Q: The target is the protein component of ribonuclease P from Bacillota, and the binder is a nanobody.

Target: MKLYHSICENRDFRRLYTRGKSVVGRTLVTYAGRNREGCVRIGITTGKKVGNAVLRNRSRRIIREAFRTLAPRIKKGTDLIFVARTKTAYIKSTELLPEMEKQLRKIGVINFEKEG

Starting design: QVQLVESGGGLVQTGGSLRLSCAASGRTADVYGSGWFRQAPGKEREFVSSILSFIDFPFYANSVKGRFTISRDNAKNTVYLQMNSLKAEDTAVYYCAASKSPRAIEPDENEYAYWGQGTQVTVSS

Structure prediction before any mutation:
């Protein structure tokens, strides 16, 4: 059981940046593509514009926490890259969650909510 | 609604350096990609380099890797192309281009919505 794995290869990041579907928001950018692994893989990118190491690490944690809630609903065989924006570190993961879900719905990689 | 103005072109000897600038103005909020293309006399326009505004992942044509460096100053809405070790083959009109796509756009000039007027770079021996 893991619900998702990390994207580790630079070539996979490059592929998603160049050929993936994408959605831009104020606090998050999402890239998505298919993989042949049959699992869900994610990467999280924080560029220089996000700030120092503290702000970059905070942005990563906020994104990871929001994604953990949505992970069970991601279609298998999906690669995702989440990119922090400058404002990402200044919101709570509970505030990022609806934006992330909206972006994932636009891309079409998220299943309907689970009903108990 | 976005205007791009190139500067920094000129005449330089083989082995020399130039730095091109591309200043963007107007409605730049949804411009996410910037790139440089060039066109030599009698040739088709070709991709040189590109960069996105929110990730540190520049792209280069193979012919310029290791010699050219693209960078961006977001506060000035300006993209730079540092060209070192210039060769006669680098002689061309260099065009700045801007994209509304958040994807990194390597060779497909059709993805660029805005173009500058071009600046001449001439490399002589």
């Amino acid at each position: 059981m893991k619900l998702y794995h990390s994207i580790c290869e630079n070539r996979d990041f490059r592929r998603l940046y160049t050929r993936g579907k994408s959605v831009v928001g104020r606090t998050l950018v999402t890239y998505a593509g298919r993989n042949r692994e049959g699992c869900v893989r994610i990467g999280i990118t924080t560029g220089k514009k996000v700030g120092n190491a503290v702000l970059r690490n905070r942005s990563r944690r906020i994104i990871r926490e929001a994604f953990r809630t949505l992970a069970p609903r991601i279609k298998k065989g999906t690669d995702l890259i989440f990119v922090a924006r400058t404002k990402t570190a200044y919101i709570k993961s509970t505030e990022l969650l609806p934006e992330m879900e909206k972006q994932l719905r636009k891309i079409g990689v998220i299943n309907f909510e689970k009903e108990g | 609604q976005v205007q791009l103005v190139e500067s920094g072109g000129g005449l330089v000897q083989t082995g020399g350096s130039l730095r091109l600038s591309c200043a963007a103005s107007g409605r730049t909020a949804d411009v996410y990609g910037s790139g440089w293309f060039r066109q030599a006399p009698g040739k088709e326009r070709e991709f040189v380099s590109s960069i996105l505004s929110f990730i540190d992942f520049p792209f280069y044509a193979n012919s310029v890797k290791g010699r050219f460096t693209i960078s961006r100053d977001n506060a000035k809405n300006t993209v730079y192309l540092q060209m070192n070790s210039l060769k006669a083959e680098d002689t061309a009109v260099y065009y700045c281009a801007a994209s509304k796509s958040p994807r990194a756009i390597e060779p497909d000039e059709n993805e660029y919505a805005y173009w500058g007027q071009g600046t001449q770079v001439t490399v002589s021996s």

How does this design sit on the target?

A: Mostly through CDR2. Binder F54 lies against target V29 and Y31, I55 against Y17 and V83, and F57 and F59 along the helix bearing R14. Binder S53, D56 and framework N74 meet the target's K48 and K49 region. From CDR1, Y32 touches target V24, while CDR3 contributes P102, A104 and E106. Numbering is sequential along each chain, not by an antibody scheme. Every structure here, and every gain, loss or neutral effect, is computed rather than measured.

Q: With that as the template, what does P102->E do?

A: The modelled interface deteriorates sharply. The proline rests on target S22 and V24, with a backbone hydrogen bond to Y31. The variant has no reliable placement, but a charge plausibly suits this partly nonpolar strand surface poorly.

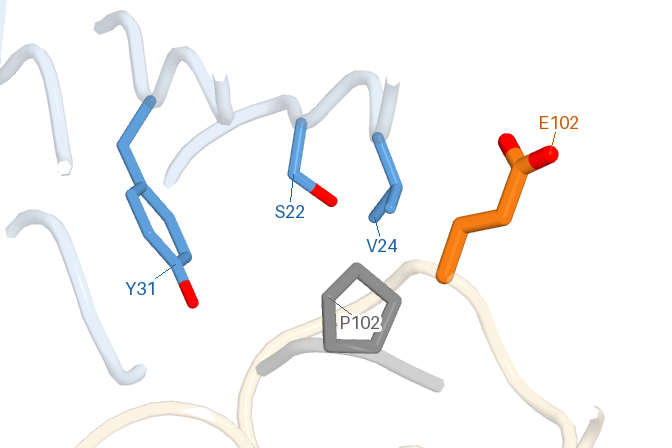
P102->E overlaid on the template's pose near target S22, V24 and Y31, with the old side chain gray, the new one orange and target residues blue. Throughout, dashed lines are the polar contacts of just the one model drawn; the text counts only contacts that most of the models share.

Q: And F59->Y with E106->D?

A: The pair is predicted to impair binding. In the template, F59 lies on target R14 and T18, and E106 forms a salt bridge with R14. The added hydroxyl or the shorter acid could be responsible, but the variant's pose is uncertain.

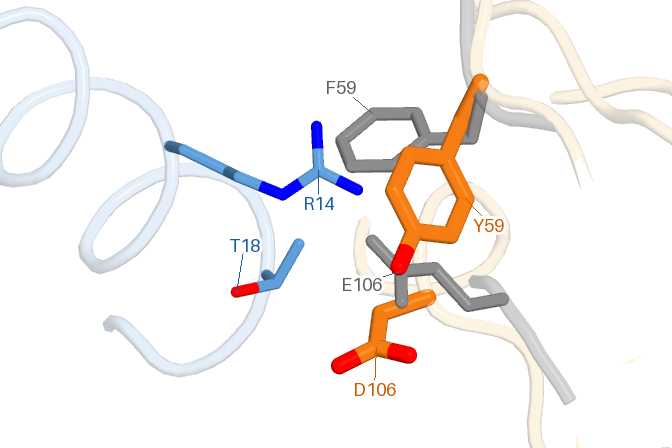
F59->Y and E106->D overlaid on the template's pose beside target R14 and T18.

Q: What about F57->Q with F59->E?

A: The modelled interface deteriorates greatly, leaving no dependable pose. Between them, the rings cover target N10, R14, Y17 and T18. Polar replacements probably give up nonpolar packing along this helix, though their separate effects are unknown.

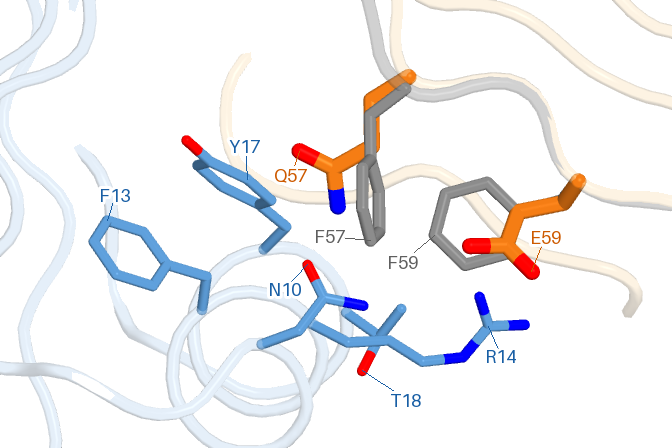
F57->Q and F59->E overlaid on the template's pose with target N10, F13, R14, Y17 and T18.

Q: How do S53->N, F59->D and P102->L fare together?

A: They are predicted to impair binding severely. Binder S53 has a backbone hydrogen bond to target K49, while F59 covers the helix and P102 the strands. With several sites altered and the new contacts unresolved, no single replacement can be blamed.

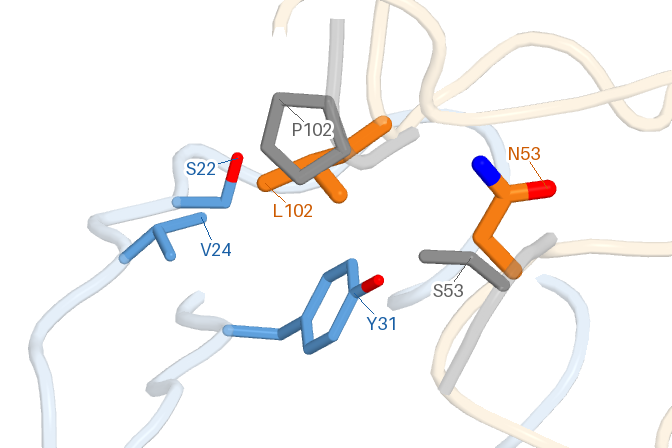
P102->L and S53->N, with target S22, V24 and Y31.

Q: What happens with I55->V?

A: Predicted binding is about the same, so the template stays. Valine keeps the contacts with target Y17 and V83 and adds T45, while binder F54 also reaches V83. A slightly smaller branched side chain apparently serves equally well.

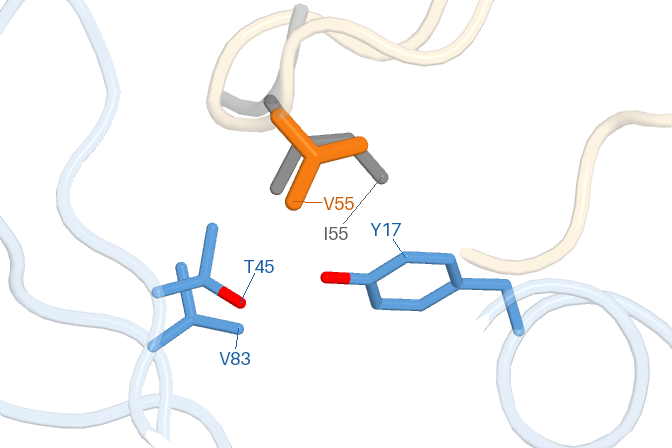
I55->V among target Y17, T45 and V83.

Q: And F57->N?

A: The modelled interface deteriorates. Phenylalanine spreads over target N10, R14 and Y17, whereas the variant cannot be placed reliably. A short amide is probably a poor partner for the tyrosine ring.

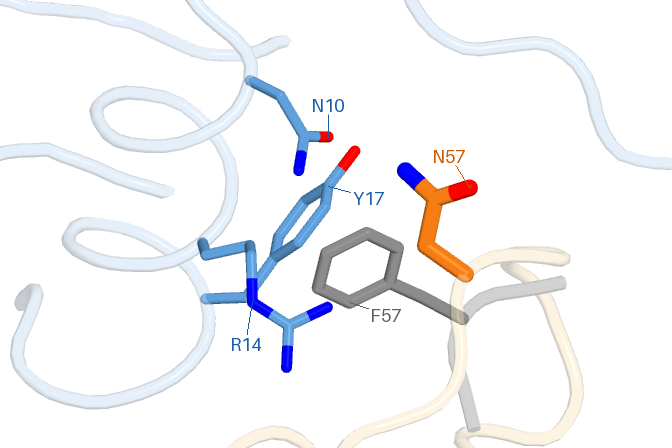
F57->N beside target N10, R14 and Y17.

Q: What of D56->L, R103->N and E106->Q?

A: The modelled interface holds roughly level, and the template is unchanged. Binder L56 loses the aspartate's hydrogen bond to the target K48 backbone, and Q106 loses the R14 salt bridge. Where R103 only grazes the target, however, N103 hydrogen-bonds to S22 and the backbones of Y17 and G20. Gains and losses may cancel.

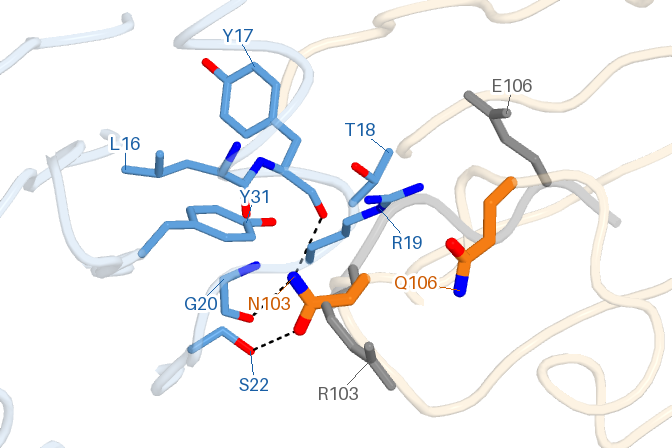
R103->N and E106->Q, with target L16 through G20, S22 and Y31.

Q: What does Y32->V do?

A: It is predicted to impair binding. The CDR1 tyrosine leans on target V24. Valine may be too short to reach, although the variant's pose is too uncertain to confirm that.

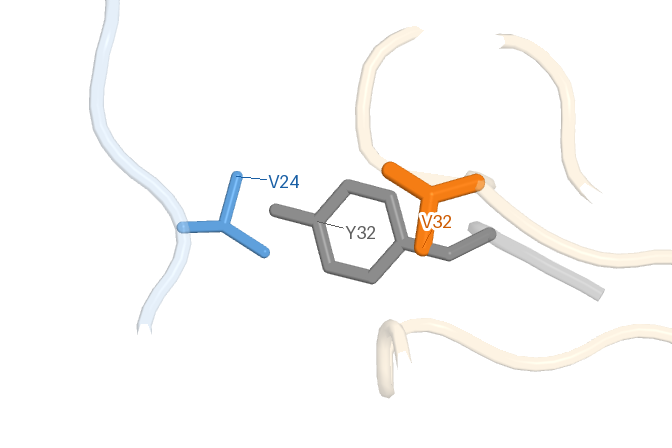
Y32->V near target V24.

Q: And S53->Q with R103->L?

A: Here the modelled interface deteriorates. Binder S53 has its backbone hydrogen bond to target K49, and R103 skims the surface around G20 and S22. Without a trustworthy new pose, the contacts do not explain the decline.

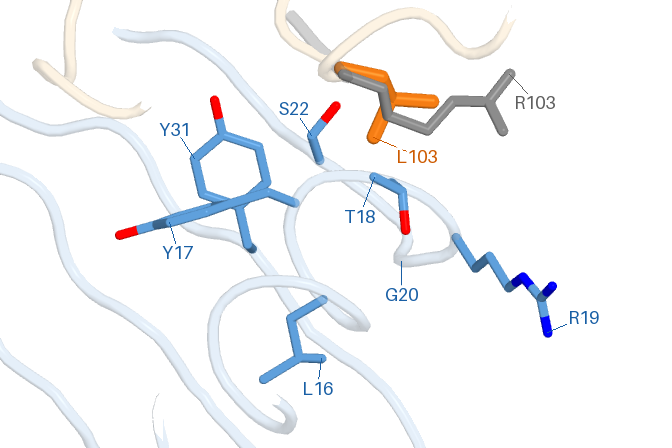
R103->L, with target L16 through G20, S22 and Y31.

Q: How about F54->L with D108->R?

A: The pair is predicted to improve binding and enters the template. Binder L54 keeps the contact with target V29 and exchanges Y31 for R85. Position 108 in CDR3 has no lasting target contact before or after. Leucine may fit better, but an indirect effect of the charge reversal is also possible.

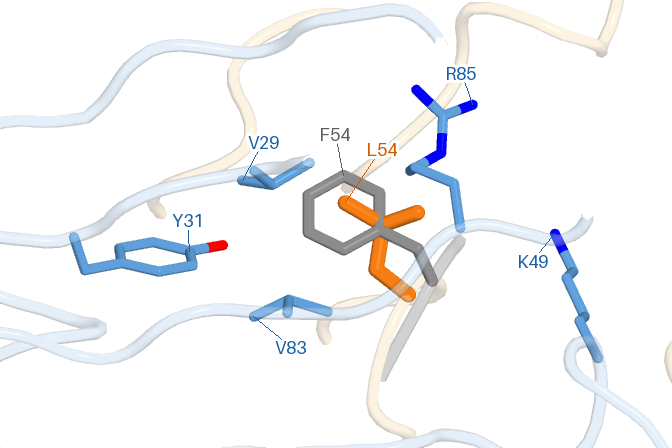
F54->L among target V29, Y31, K49, V83 and R85.

Q: What happens with F57->I?

A: Predicted binding hardly changes, and F57 stays. Isoleucine loses the contact with target R14 but keeps Y17, which binder F59 now also touches. Set beside the asparagine result, this suggests that nonpolar character matters more here than a ring.

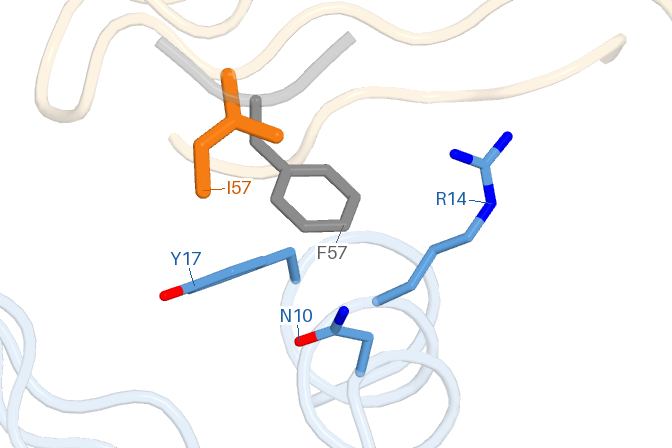
F57->I beside target N10, R14 and Y17.

Q: And R103->T with I105->H?

A: The modelled interface is about as good as before, so neither is kept. Binder position 103 trades a hydrogen bond to the target G20 backbone for one to S22. H105 only brushes target T18, which I105 rests against. These CDR3 positions seem to allow some variation.

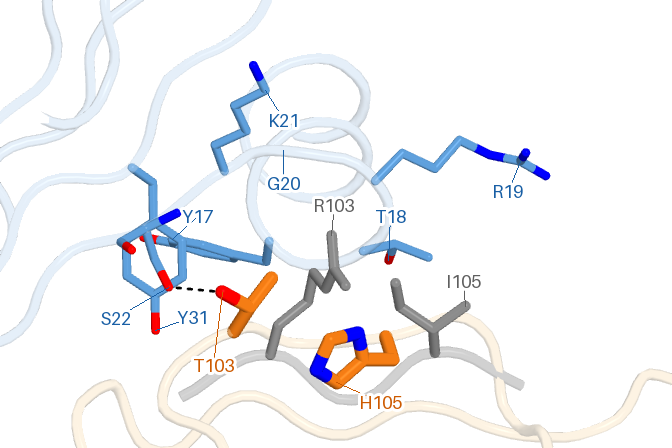
R103->T and I105->H, with target Y17 through S22 and Y31.

Q: What about F57->M with A104->L?

A: The modelled interface improves, and both are carried forward. M57 keeps target Y17 but loses R14. Whereas A104 makes only glancing contact in this template, L104 lies on target T18 and forms a backbone-to-backbone hydrogen bond with Y17. Binder F59 leaves T18, and a close approach of like charges, binder R72 and target K49, disappears. Better seating of CDR3 may help, though neither replacement is isolated.

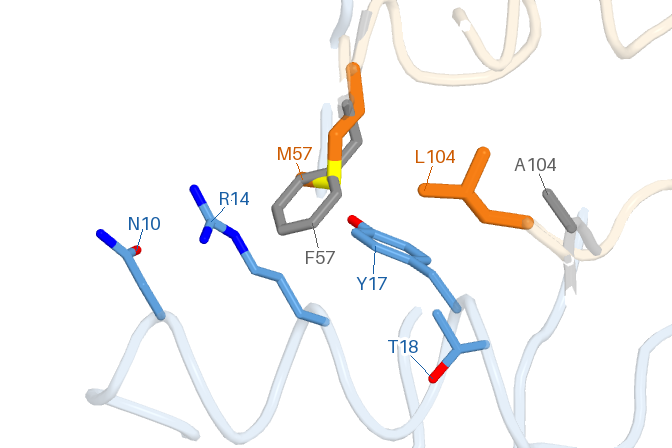
A104->L and F57->M along target N10, R14, Y17 and T18.

Q: What does D56->V do?

A: It is predicted to impair binding greatly, with no reliable pose. Valine's side chain cannot make aspartate's hydrogen bond to the target K48 backbone. Yet the earlier L56 variant loses that bond at no net cost, so either its other replacements compensate or valine's branching near the backbone may strain CDR2.

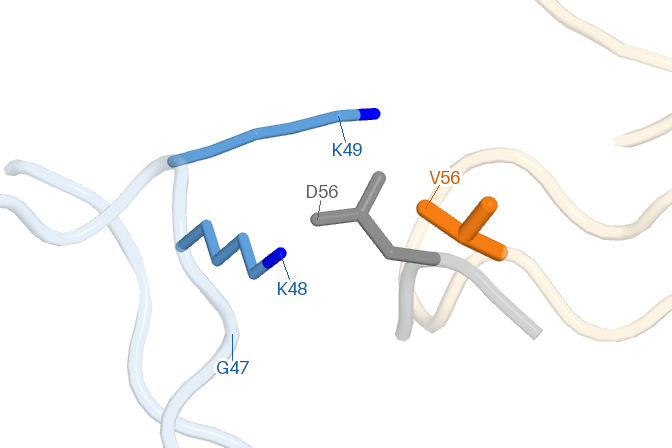
D56->V beside target G47, K48 and K49.

Q: And Y32->R with I55->Y?

A: The modelled interface deteriorates markedly. In the template, Y32 touches target V24, and I55 nestles among Y17, T45 and V83. Tyrosine may crowd that pocket, or arginine may suit V24 poorly, but the unresolved pose leaves this open.

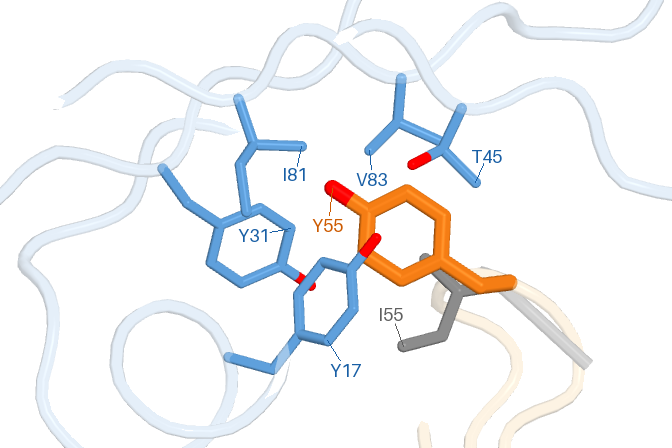
I55->Y overlaid on the template's pose among target Y17, Y31, T45, I81 and V83.

Q: How do V31->T, I55->V and L104->Q fare?

A: Together they are predicted to improve binding, and all join the template. Binder V55 and Q104 retain their predecessors' contacts, and position 31 still has no stable one. The gains lie elsewhere: binder L54 meets target R85, F59 regains T18, and P58 makes a backbone hydrogen bond to R14. The loops may settle differently. I55->V alone is neutral in the starting design, and no single replacement can be credited.

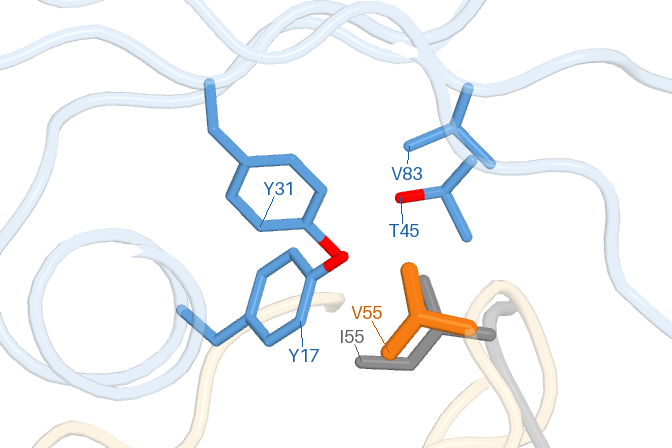
I55->V among target Y17, Y31, T45 and V83.

Q: What about P102->V?

A: The modelled interface improves, and valine is kept. It preserves the contact with target V24 and the backbone hydrogen bond to Y31, and now also packs against Y31, although binder L54 leaves target V29. Given the glutamate result, a compact nonpolar side chain seems to suit this patch.

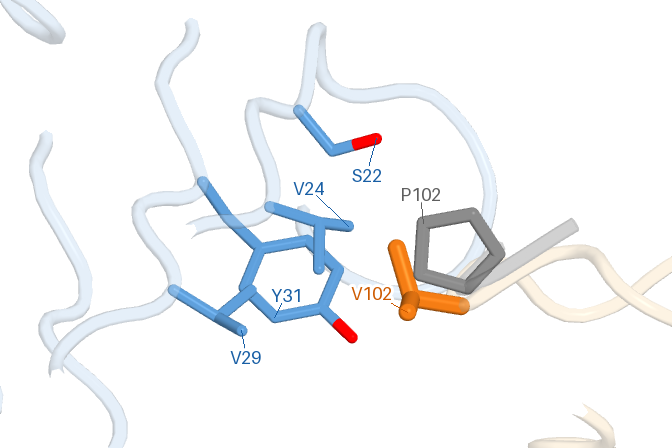
P102->V, with target S22, V24, V29 and Y31.

Q: And E106->L?

A: This is predicted to impair binding severely, so E106 stays. The glutamate has no persistent target contact in this template, while leucine rests on target T18. The contacts therefore do not explain the loss.

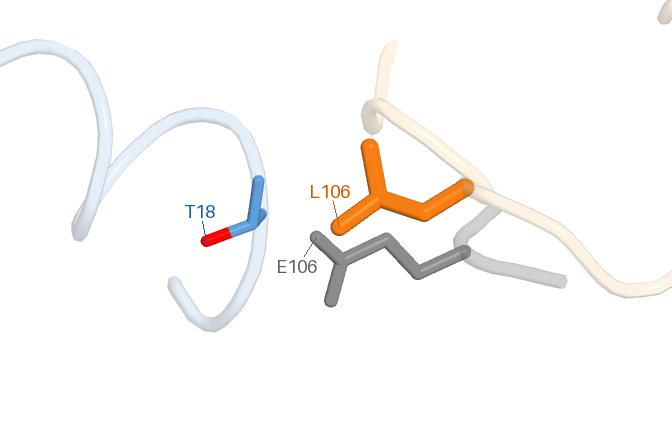
E106->L near target T18.

Q: Which design comes out best overall?

A: The template carrying V31->T, F54->L, I55->V, F57->M, P102->V, A104->Q and D108->R. Its modelled interface improves greatly on the start and is predicted with confidence.

Final design: QVQLVESGGGLVQTGGSLRLSCAASGRTADTYGSGWFRQAPGKEREFVSSILSLVDMPFYANSVKGRFTISRDNAKNTVYLQMNSLKAEDTAVYYCAASKSVRQIEPRENEYAYWGQGTQVTVSS

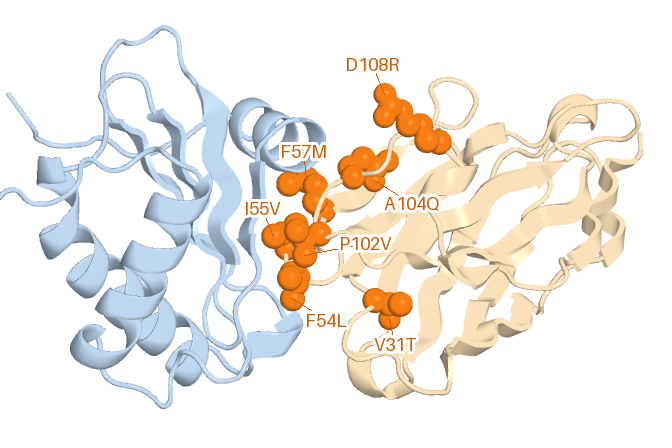
The whole final complex, with the target pale blue, the binder pale orange and side chains that differ from the start as orange spheres.

Q: What does this target want from a binder?

A: The predictions favor nonpolar packing bordered by hydrogen bonds involving the backbone. Target Y17 is central, meeting binder L52, V55 and M57 and bonding to the backbone of Q104. Binder position 55 suits valine or isoleucine, which also reach target T45 and V83. Position 57 suits a nonpolar side chain, aromatic or not, and position 102 a compact one against target V24 and Y31. At 104, leucine and glutamine both reach target T18.

They also favor keeping binder D56 at the target K48 backbone, P58 and F59 at target R14, and binder Y32 and E106, although these last two lack steady contacts in the final model. The single replacements they disfavor are glutamate at 102, asparagine at 57, valine at 32 or 56, and leucine at 106. Acids at 59 and tyrosine at 55 also look unfavorable, though that evidence comes only from combined replacements.